# Questioning an interface: replacements in a minibinder against aldoxime dehydratase

The target is aldoxime dehydratase from Pseudomonadota, possibly a single domain of it. The binder is a minibinder of 65 residues, with two helices and a strand.

Target sequence: MVRGHDNLTLIRSGQDWVEAGEEERALYFNEMLPPLQDGMDFLRDEGQALGCYSNRFVRNIDLDGNLLDIAYDIGHWRSLDKLERWAESHPTHLRIFTTFFRVIGGLSKLRLYHEVSVSDGSQQLFEYLNCHPQTGMLRDAVP

Starting binder sequence: MFILPFLEMVREMRKKEEEDGDDDDGGVRVYPVPIDFSRDADGEAAENLELYLKYAEEYMKKIMQ

Backbone model:
């Protein structure tokens, strides 16, 4: 069992295009999604050096397994400060943001959900079973 | 994803919590910011959009310098 650092941060960043018309859906899928996917893949694969313990970009499904028009990114970060540094200056996020700003005038039904949770080390308890030592927070957990 | 303006909003929320003191006996703080681009939207999601766009414009100006 391990505890993370103070200010351990979970971010959920979601998009909902359920009510989007055909043109707005095209903006989402053709313009917004490619740099978003690239950035989420970067965090998944390379984010450890930046303080991103894990990152998963997922598409929601209903109970029958059909895809919904809702997607979420879920990221675990060592601290809010690390997340802020990536967002403020890293090329992968800057590409996401500049693309969003370029197409923002065409958005009329898109919904965004952002949620950040910040916790003290004293409020954390994580259990890793049969995991590689580099898994998640095991890499730099506080003893 | 488009999180930079959202993070600025979170900073303001945390600043207000410090000014008001902390009576919360939990160490977990949660900062939800729903945003809705619909013209007919009301409530928190519509109000958040206006502030979100303000910060987005400010950050874009900074990046382009």
């Amino acid at each position: 069992m391990v505890r993370g650092h103070d200010n351990l941060t979970l971010i959920r960043s979601g998009q909902d295009w359920v009510e989007a018309g055909e043109e707005e859906r095209a903006l989402y899928f053709n313009e917004m999604l490619p740099p978003l996917q690239d950035g989420m893949d970067f965090l998944r694969d390379e984010g450890q050096a930046l303080g991103c313990y894990s990152n998963r970009f997922v598409r929601n499904i209903d109970l029958d397994g059909n895809l919904l028009d809702i997607a979420y990114d879920i990221g675990h970060w060592r601290s809010l400060d690390k997340l802020e540094r990536w967002a403020e200056s890293h090329p992968t996020h800057l590409r996401i943001f500049t693309t969003f700003f370029r197409v923002i005038g065409g958005l009329s039904k898109l919904r965004l959900y952002h949620e950040v949770s910040v916790s003290d080390g004293s409020q954390q308890l994580f259990e890793y079973l049969n995991c590689h030592p580099q898994t998640g927070m095991l890499r730099d957990a506080v003893p | 994803m488009f999180i930079l303006p959202f993070l600025e909003m979170v900073r303001e929320m945390r600043k207000k919590e410090e000014e008001d003191g902390d009576d919360d006996d939990g160490g977990v703080r949660v900062y939800p910011v729903p945003i809705d681009f619909s013209r007919d939207a009301d409530g928190e999601a519509a109000e958040n959009l206006e502030l979100y766009l303000k910060y987005a414009e400010e950050y874009m100006k900074k990046i382009m310098q």

How does the starting design sit? Its strand lies along a target strand, pairing backbone to backbone from binder Arg29 with target Val118 to binder Phe37 with target Leu110. Binder Phe37 also reaches a greasy pocket formed by target Phe100, Ile104, Leu107 and Leu112. The first helix places Leu7 against target Leu83 and Glu84, while Arg11 forms salt bridges with target Glu84 and Glu88. The second helix lays Ala56, Tyr59, Met60 and Ile63 over target Phe97 and its neighbours. At the front end, binder Phe2 touches target Met32, Ile96, Phe100 and Leu112.

Bear in mind that every structure and every outcome below is computed; none is measured. In each round, replacements are made in the parent, the best design so far, and the result is compared with it.

## Val33 to Thr with Phe37 to Ile

Binder Val33, mid-strand, pairs through its backbone with target His114. Binder Phe37, in the loop after the strand, touches six target residues, from Phe100 to Leu112, and pairs with Leu110. Had the designers chosen Val33 to Thr and Phe37 to Ile, would the binder have held onto the target more firmly?

Prediction: No, less firmly. The parent stays as it was.

Thr33 keeps the backbone pairing. Ile37 touches only target Phe100, Leu107 and Leu112, and its pairing with Leu110 is no longer seen. A likely reason is that isoleucine, smaller and not aromatic, fills the pocket less well, though the two replacements are not separated.

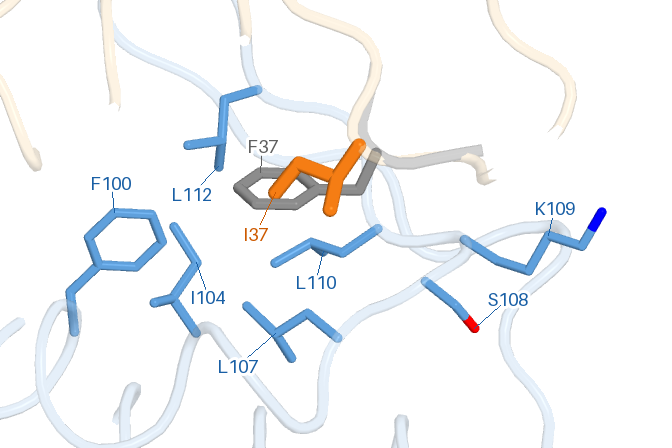
Phe37 to Ile in the binder, with target residues Phe100, Ile104, Leu107 and Leu112 among those drawn; old side chain gray, new one orange, target blue. The close-ups each come from a single predicted structure, whose polar contacts are dashed; some don't hold up in repeat predictions, and the text doesn't count them.

## Val30 to Thr

Binder Val30 sits on the strand, with its side chain against target Glu115. Comment on whether Val30 to Thr favours or disfavours binding to the target.

Prediction: It does neither. The parent is kept.

Thr30 still touches Glu115 and adds a hydrogen bond to target Ser117. Perhaps the polar gain is offset by the loss of a greasier side chain; the contacts alone do not settle it.

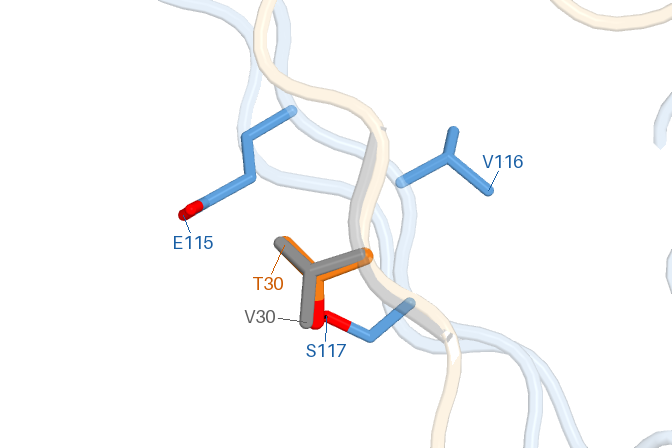
Val30 to Thr in the binder, beside target Glu115, Val116 and Ser117.

## Val30 to Ala

The same position can be trimmed instead. In the parent, Val30 still rests on target Glu115. How is the thermodynamic favourability of binding affected by Val30 to Ala?

Prediction: It is unaffected, or nearly so. The parent remains.

Ala30 makes only faint contact with target Glu115, Val116 and Ser117. Nearby, binder Val10 now meets Val116 and binder Pro32 meets Glu115, which may make up for the smaller side chain.

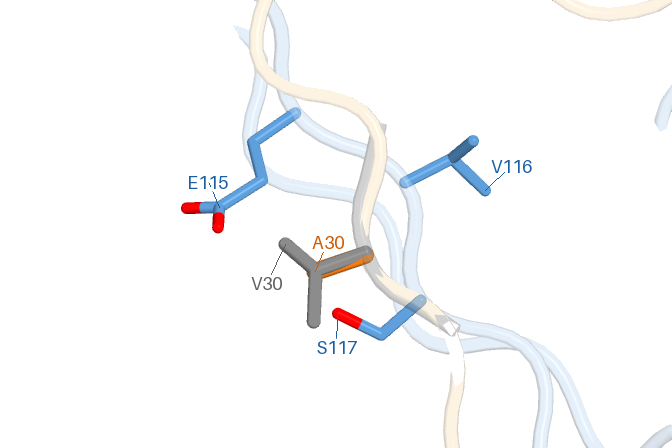
Val30 to Ala in the binder, beside target Glu115, Val116 and Ser117.

## Phe6 to Trp, Leu7 to Ile, Tyr31 to Trp and Phe37 to Ile

Now four positions change together. On the first helix, binder Phe6 touches target His114, Glu115 and Val116, and Leu7 touches Leu83 and Glu84. On the strand, Tyr31 contacts Val116 and pairs with its backbone. Phe37 fills its pocket as before. Had the designers chosen all four replacements, would the binder have held on more firmly?

Prediction: No, far less firmly. The parent carries on unchanged.

The model gives no placement for this variant that can be trusted, so there are no new contacts to read. Nor can the large drop be pinned on any one of the four.

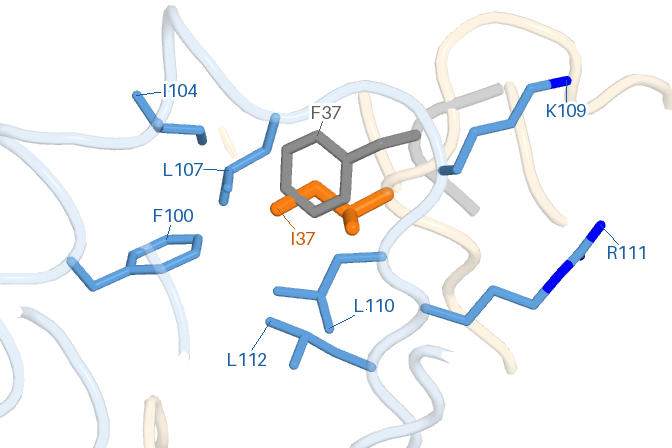
Phe37 to Ile in the binder, with target Phe100, Ile104, Leu107, Leu110 and Leu112 among the residues drawn.

## Pro34 to Phe

Binder Pro34, on the strand, touches target Tyr113. Comment on whether Pro34 to Phe favours or disfavours binding.

Prediction: It favours binding, by a plain margin. Phe34 is carried forward in the new parent.

Phe34 keeps target Tyr113 and adds Arg111. The likely reason is that a larger, aromatic side chain covers more of this surface than proline does. Binder Met1 also shifts, exchanging target Leu36 for Ile11, Met40 and Trp86.

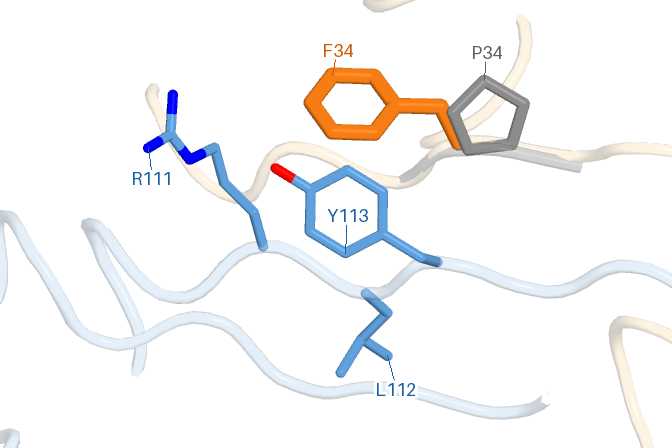
Pro34 to Phe in the binder, beside target Arg111, Leu112 and Tyr113.

## Phe2 to Tyr, Arg14 to Glu, Val30 to Ala and Ile35 to Thr

In this parent, binder Phe2 touches target Gln15, Met32, Ile96 and Phe100. Arg14, on the first helix, lies against Leu80. Val30 meets Glu115, and Ile35 both touches Leu112 and pairs with its backbone. How is the thermodynamic favourability of binding affected by the four replacements together?

Prediction: It goes down, and by a lot. The parent with Phe34 stands.

Tyr2 actually touches more of the target, adding Phe97 and Leu112. Glu14 and Ala30 make only weak contact, while Thr35 keeps its backbone pairing but loses its side-chain contact. These modest losses do not explain so large a fall, and the set does not show which replacement is to blame.

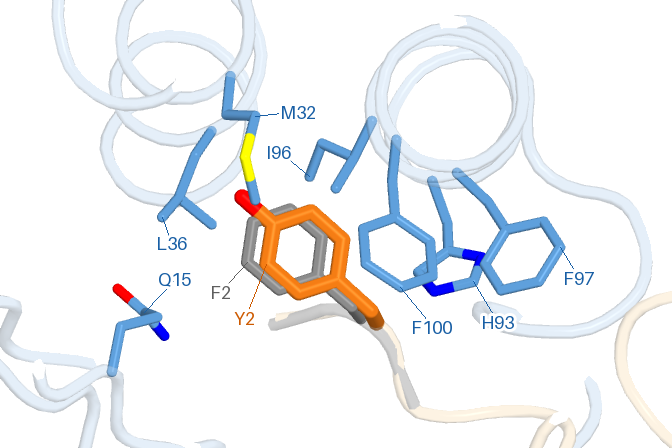
Phe2 to Tyr in the binder, with target Gln15, Met32, Ile96, Phe97 and Phe100 among the residues drawn.

## Arg11 to Asn, Arg14 to His, Val30 to Ala and Ala56 to Ile

Binder Arg11 holds salt bridges with target Glu84 and Glu88, and Arg14 rests on Leu80. Val30 touches Glu115. On the second helix, Ala56 fits against target Phe97 and Phe101. Had the designers chosen these four replacements, would the binder have gripped the target more firmly?

Prediction: No, far less firmly. The parent is unchanged.

Again the model finds no reliable placement, so the new contacts are unknown. One plausible contributor is Asn11, which is uncharged and cannot replace the arginine's salt bridges, but the set does not isolate it.

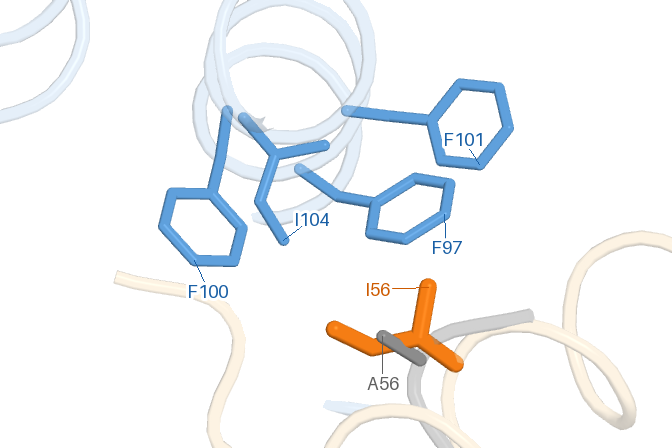
Ala56 to Ile in the binder, beside target Phe97, Phe100, Phe101 and Ile104.

## Val30 to Thr with Ser38 to Asp

Binder Val30 touches target Glu115. Binder Ser38, in the loop beyond the strand, pairs through its backbone with target Ser108. Comment on whether this pair of replacements favours or disfavours binding.

Prediction: It favours binding, plainly. Thr30 and Asp38 both enter the new parent.

Thr30 again reaches Glu115 and Ser117. Asp38 keeps the backbone pairing and gains a salt bridge with target Lys109. Since Thr30 alone makes little difference in the starting design, the opposite charges at Asp38 and Lys109 are the likelier source of the gain.

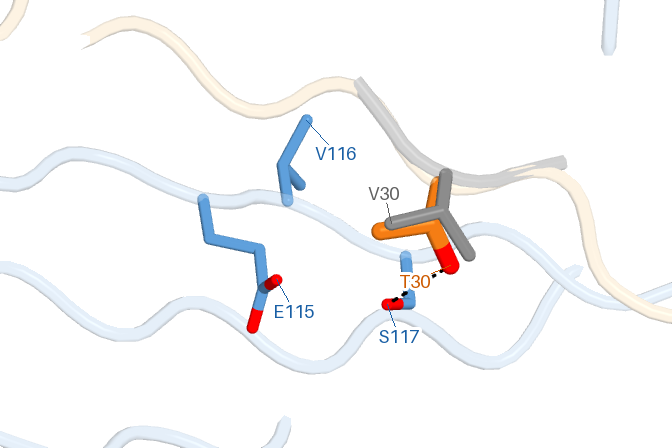
Val30 to Thr in the binder, beside target Glu115, Val116 and Ser117.

## Phe2 to Ala, Pro32 to Arg, Glu57 to Lys and Tyr59 to Trp

Binder Phe2 touches target Met32, Ile96, Phe100 and Leu112. Pro32, on the strand, only grazes His114 and Glu115. On the second helix, Glu57 grazes Phe101 and Tyr59 rests on Phe97. How is the thermodynamic favourability of binding affected by changing all four?

Prediction: It goes up, by a plain margin. All four replacements are carried forward.

Ala2 touches only target Phe97 and Phe100, while binder Met1 newly reaches Met32 and Phe100. Arg32 gains a salt bridge with Glu115, Lys57 touches Phe101 more fully, and Trp59 adds Glu88 to Phe97. The new pairing of opposite charges at Arg32 may help, but the gain belongs to the set.

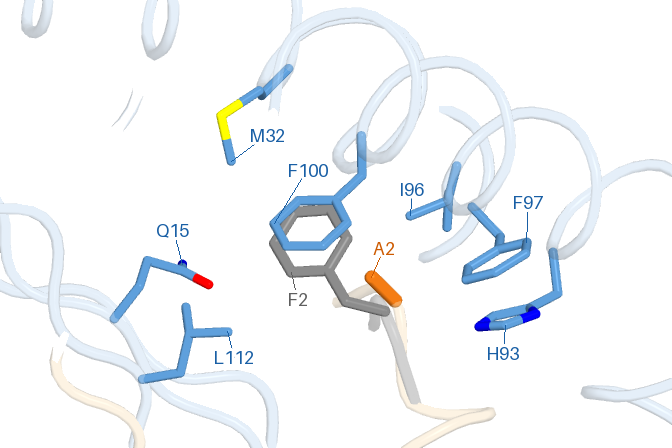
Phe2 to Ala in the binder, with target Met32, Ile96, Phe97, Phe100 and Leu112 among the residues drawn.

## Arg29 to Asn with Arg32 to Ala

Binder Arg29 pairs through its backbone with target Val118, and Arg32 forms its salt bridge with Glu115. Had the designers chosen Arg29 to Asn and Arg32 to Ala, would the binder have held on more firmly?

Prediction: No, less firmly. The parent keeps both arginines.

Asn29 retains the backbone pairing. Ala32 touches target Tyr113 and Glu115 but, having no charge, cannot keep the salt bridge, a likely part of the loss. Elsewhere, the contact between Phe34 and Tyr113 and the salt bridge between Asp38 and Lys109 also disappear.

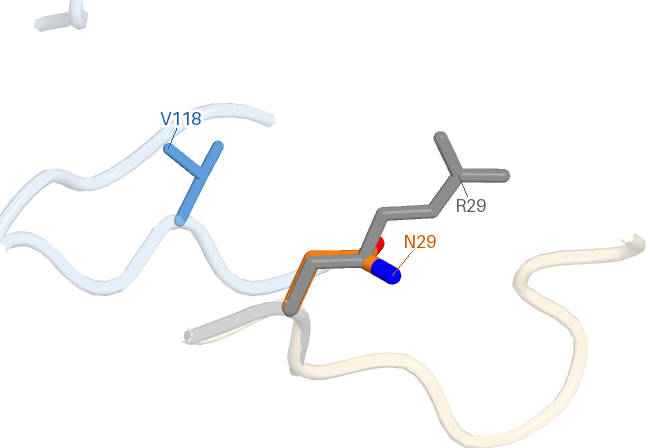
Arg29 to Asn in the binder, beside target Val118.

## Ala2 to Phe, Phe34 to Pro, Asp38 to Ser and Trp59 to Tyr

What if four positions return to their starting residues? In the parent, binder Ala2 touches target Phe97 and Phe100, Phe34 touches Arg111 and Tyr113, Asp38 bridges to Lys109, and Trp59 meets Glu88 and Phe97. Comment on whether these reversals favour or disfavour binding.

Prediction: They disfavour binding. The parent is retained.

Phe2 regains broad contact, from target Gln15 to Leu112, yet the whole set still loses. Pro34 only grazes Leu112 and Tyr113, Ser38 has no salt bridge, and Tyr59 no longer touches Glu88. The lost charge pairing at position 38 is one likely contributor.

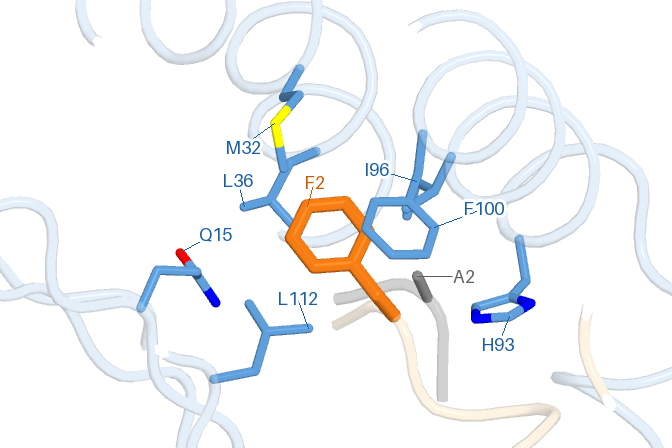
Ala2 to Phe in the binder, with target Gln15, Met32, Leu36, Ile96, Phe100 and Leu112 among the residues drawn.

## Glu17 to Ala, Asp25 to Asn, Phe34 to Arg and Asp36 to Ser

Binder Glu17, on the first helix, and Asp25, in a loop, have no lasting contact with the target. Phe34 touches target Arg111 and Tyr113, and Asp36 also lies against Arg111. How is the thermodynamic favourability of binding affected by the four replacements?

Prediction: It goes down. The parent stays.

Ala17 and Asn25 remain clear of the target. Arg34 keeps Tyr113 but not Arg111, and Ser36 barely reaches Leu110 and Arg111. Putting a positive charge near Arg111 while removing a negative one probably suits this patch poorly.

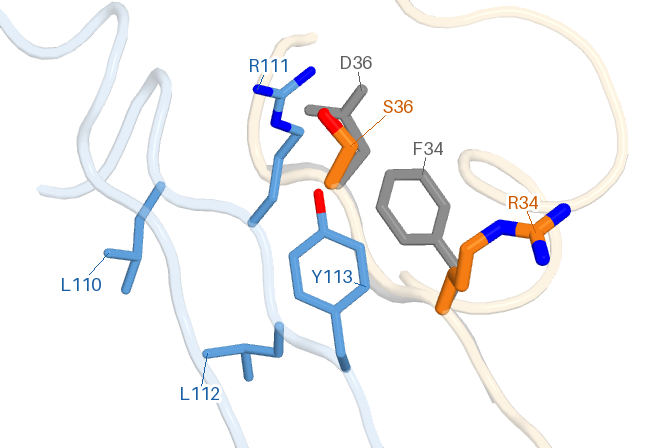
Phe34 to Arg and Asp36 to Ser in the binder, beside target Leu110, Arg111, Leu112 and Tyr113.

## Arg39 to Ser

Binder Arg39, in the loop after the strand, just brushes target Ile104 and Leu107. Had the designers chosen Arg39 to Ser, would the binder have held on more firmly?

Prediction: No, about as firmly as before. The parent is not replaced.

Ser39 has no lasting target contact. Little was touching here to begin with, which probably explains why little changes.

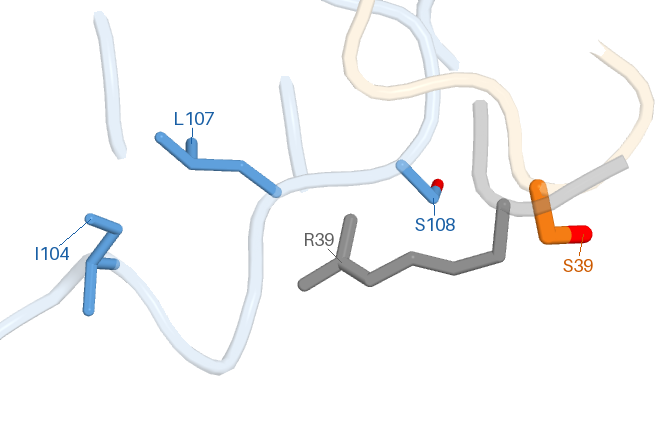
Arg39 to Ser in the binder, beside target Ile104, Leu107 and Ser108.

## Leu7 to Ile with Asp38 to Thr

Binder Leu7 touches target Leu83 and Glu84, and Asp38 bridges to Lys109. Comment on whether Leu7 to Ile and Asp38 to Thr favour or disfavour binding.

Prediction: They disfavour binding. The parent holds.

Ile7 keeps Glu84 but loses Leu83. Thr38 keeps its backbone pairing and touches Lys109, but it is uncharged, so the salt bridge goes. That probably costs something, though its share is not separated from that of Ile7.

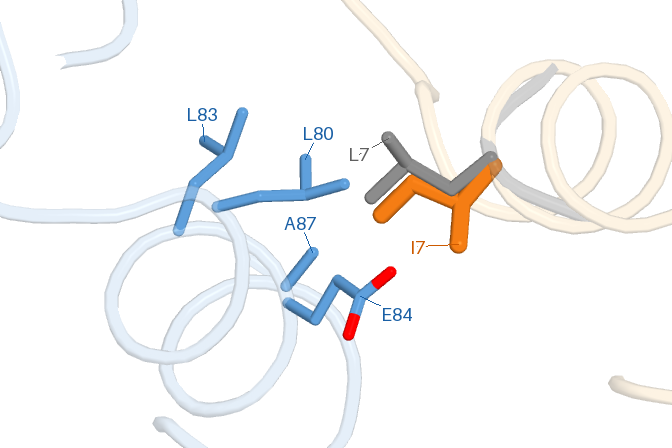
Leu7 to Ile in the binder, beside target Leu80, Leu83, Glu84 and Ala87.

## Phe6 to Met, Thr30 to Ser, Leu53 to Trp and Lys57 to Phe

Binder Phe6 touches target His114, Glu115 and Val116. Thr30 touches Glu115 and bonds to Ser117. On the second helix, Leu53 meets Ile104 and Lys57 meets Phe101. How is the thermodynamic favourability of binding affected by this set?

Prediction: It goes down. The parent continues.

Met6 loses Glu115, and Ser30 keeps only the hydrogen bond to Ser117. Trp53, despite its size, still touches only Ile104, and Phe57 makes slight contact with Phe101. Binder Val10 and Tyr31 also lose Val116. Several small losses probably add up, with no single culprit shown.

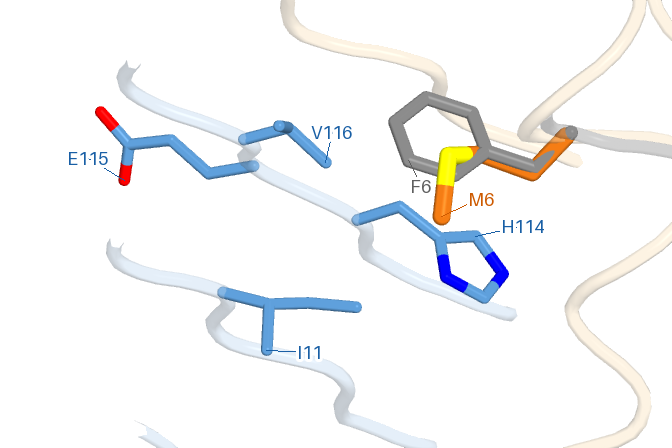
Phe6 to Met in the binder, beside target Ile11, His114, Glu115 and Val116.

## Leu7 to Asn, Arg11 to Gln, Arg29 to Gln and Ala56 to Lys

Binder Leu7 touches target Leu83 and Glu84, Arg11 bridges to Glu84 and Glu88, Arg29 pairs with the backbone of Val118, and Ala56 lies on Phe97 and Phe101. Had the designers chosen these four replacements, would the binder have held on more firmly?

Prediction: No, far less firmly. The parent is kept.

Asn7 barely meets Glu84, and Gln11 has no steady target contact. Gln29 keeps its pairing, and Lys56 still touches both phenylalanines. The first helix probably suffers from losing both a greasy contact and a charged one, but the set hides their separate weights.

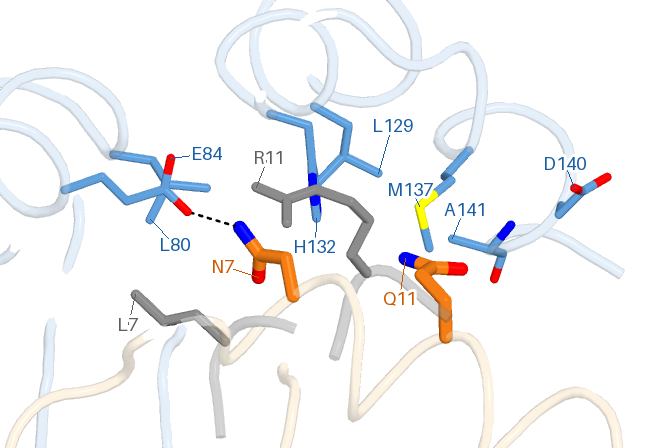
Leu7 to Asn and Arg11 to Gln, with the old binder laid onto the new pose and target Leu80 and Glu84 among the residues drawn.

## Arg39 to Met

Binder Arg39 still just brushes target Ile104 and Leu107. Comment on whether Arg39 to Met favours or disfavours binding.

Prediction: It does neither. The parent is left as it is.

Met39 finds no lasting contact, even with greasy target residues nearby. As with serine, the likely reason is that this side chain contributes little in the first place.

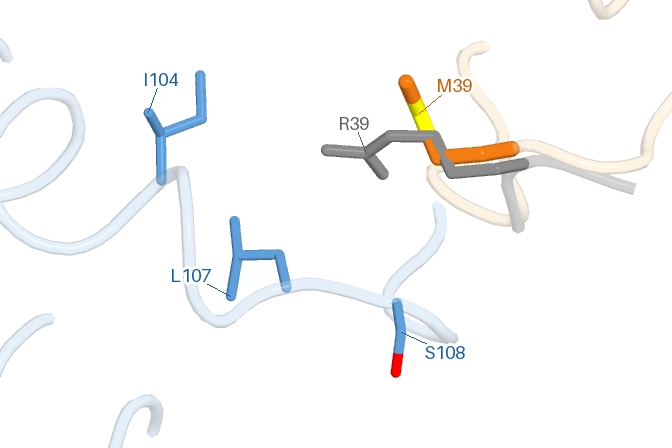
Arg39 to Met in the binder, beside target Ile104, Leu107 and Ser108.

## The best design, and what this target wants

The overall best is the parent formed by Phe2 to Ala, Pro32 to Arg, Glu57 to Lys and Tyr59 to Trp, which also carries Phe34, Thr30 and Asp38. It is predicted to be far better than the starting design.

Final binder sequence: MAILPFLEMVREMRKKEEEDGDDDDGGVRTYRVFIDFDRDADGEAAENLELYLKYAKEWMKKIMQ

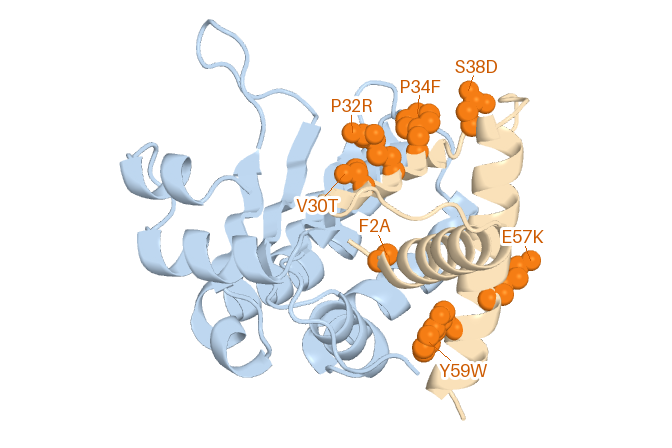
The whole final complex, target pale blue and binder pale orange, with the side chains that differ from the start as orange spheres.

What do the predictions favor? Along the binder's strand, they favor an aromatic residue at position 34, beside target Arg111 and Tyr113; this is the clearest lesson, because Pro34 to Phe is tested alone. They also favor charges opposite to the target's: Asp38 facing Lys109, and, less certainly, Arg32 facing Glu115 and Asp36 near Arg111. Position 30 is tolerant, with valine, threonine and alanine faring about equally when tested alone in the starting design.

At position 37, phenylalanine suits the greasy pocket, and both sets that put isoleucine there do worse. On the first helix, keep leucine at 7 and arginine at 11, facing target Glu84 and its neighbours; every set that changes either one loses. Phe6 also looks worth keeping. On the second helix, small Ala56 is the safer choice near Phe97 and Phe101, while Lys57 and Trp59 belong to a winning set. All these lessons rest on combined replacements, so they remain tentative.

Position 2 warns against counting contacts: alanine sits in the best design, though phenylalanine touches more. Position 39 seems free to vary. Above all, avoid uncharged residues where a salt bridge is at work, and avoid positive charge beside Arg111.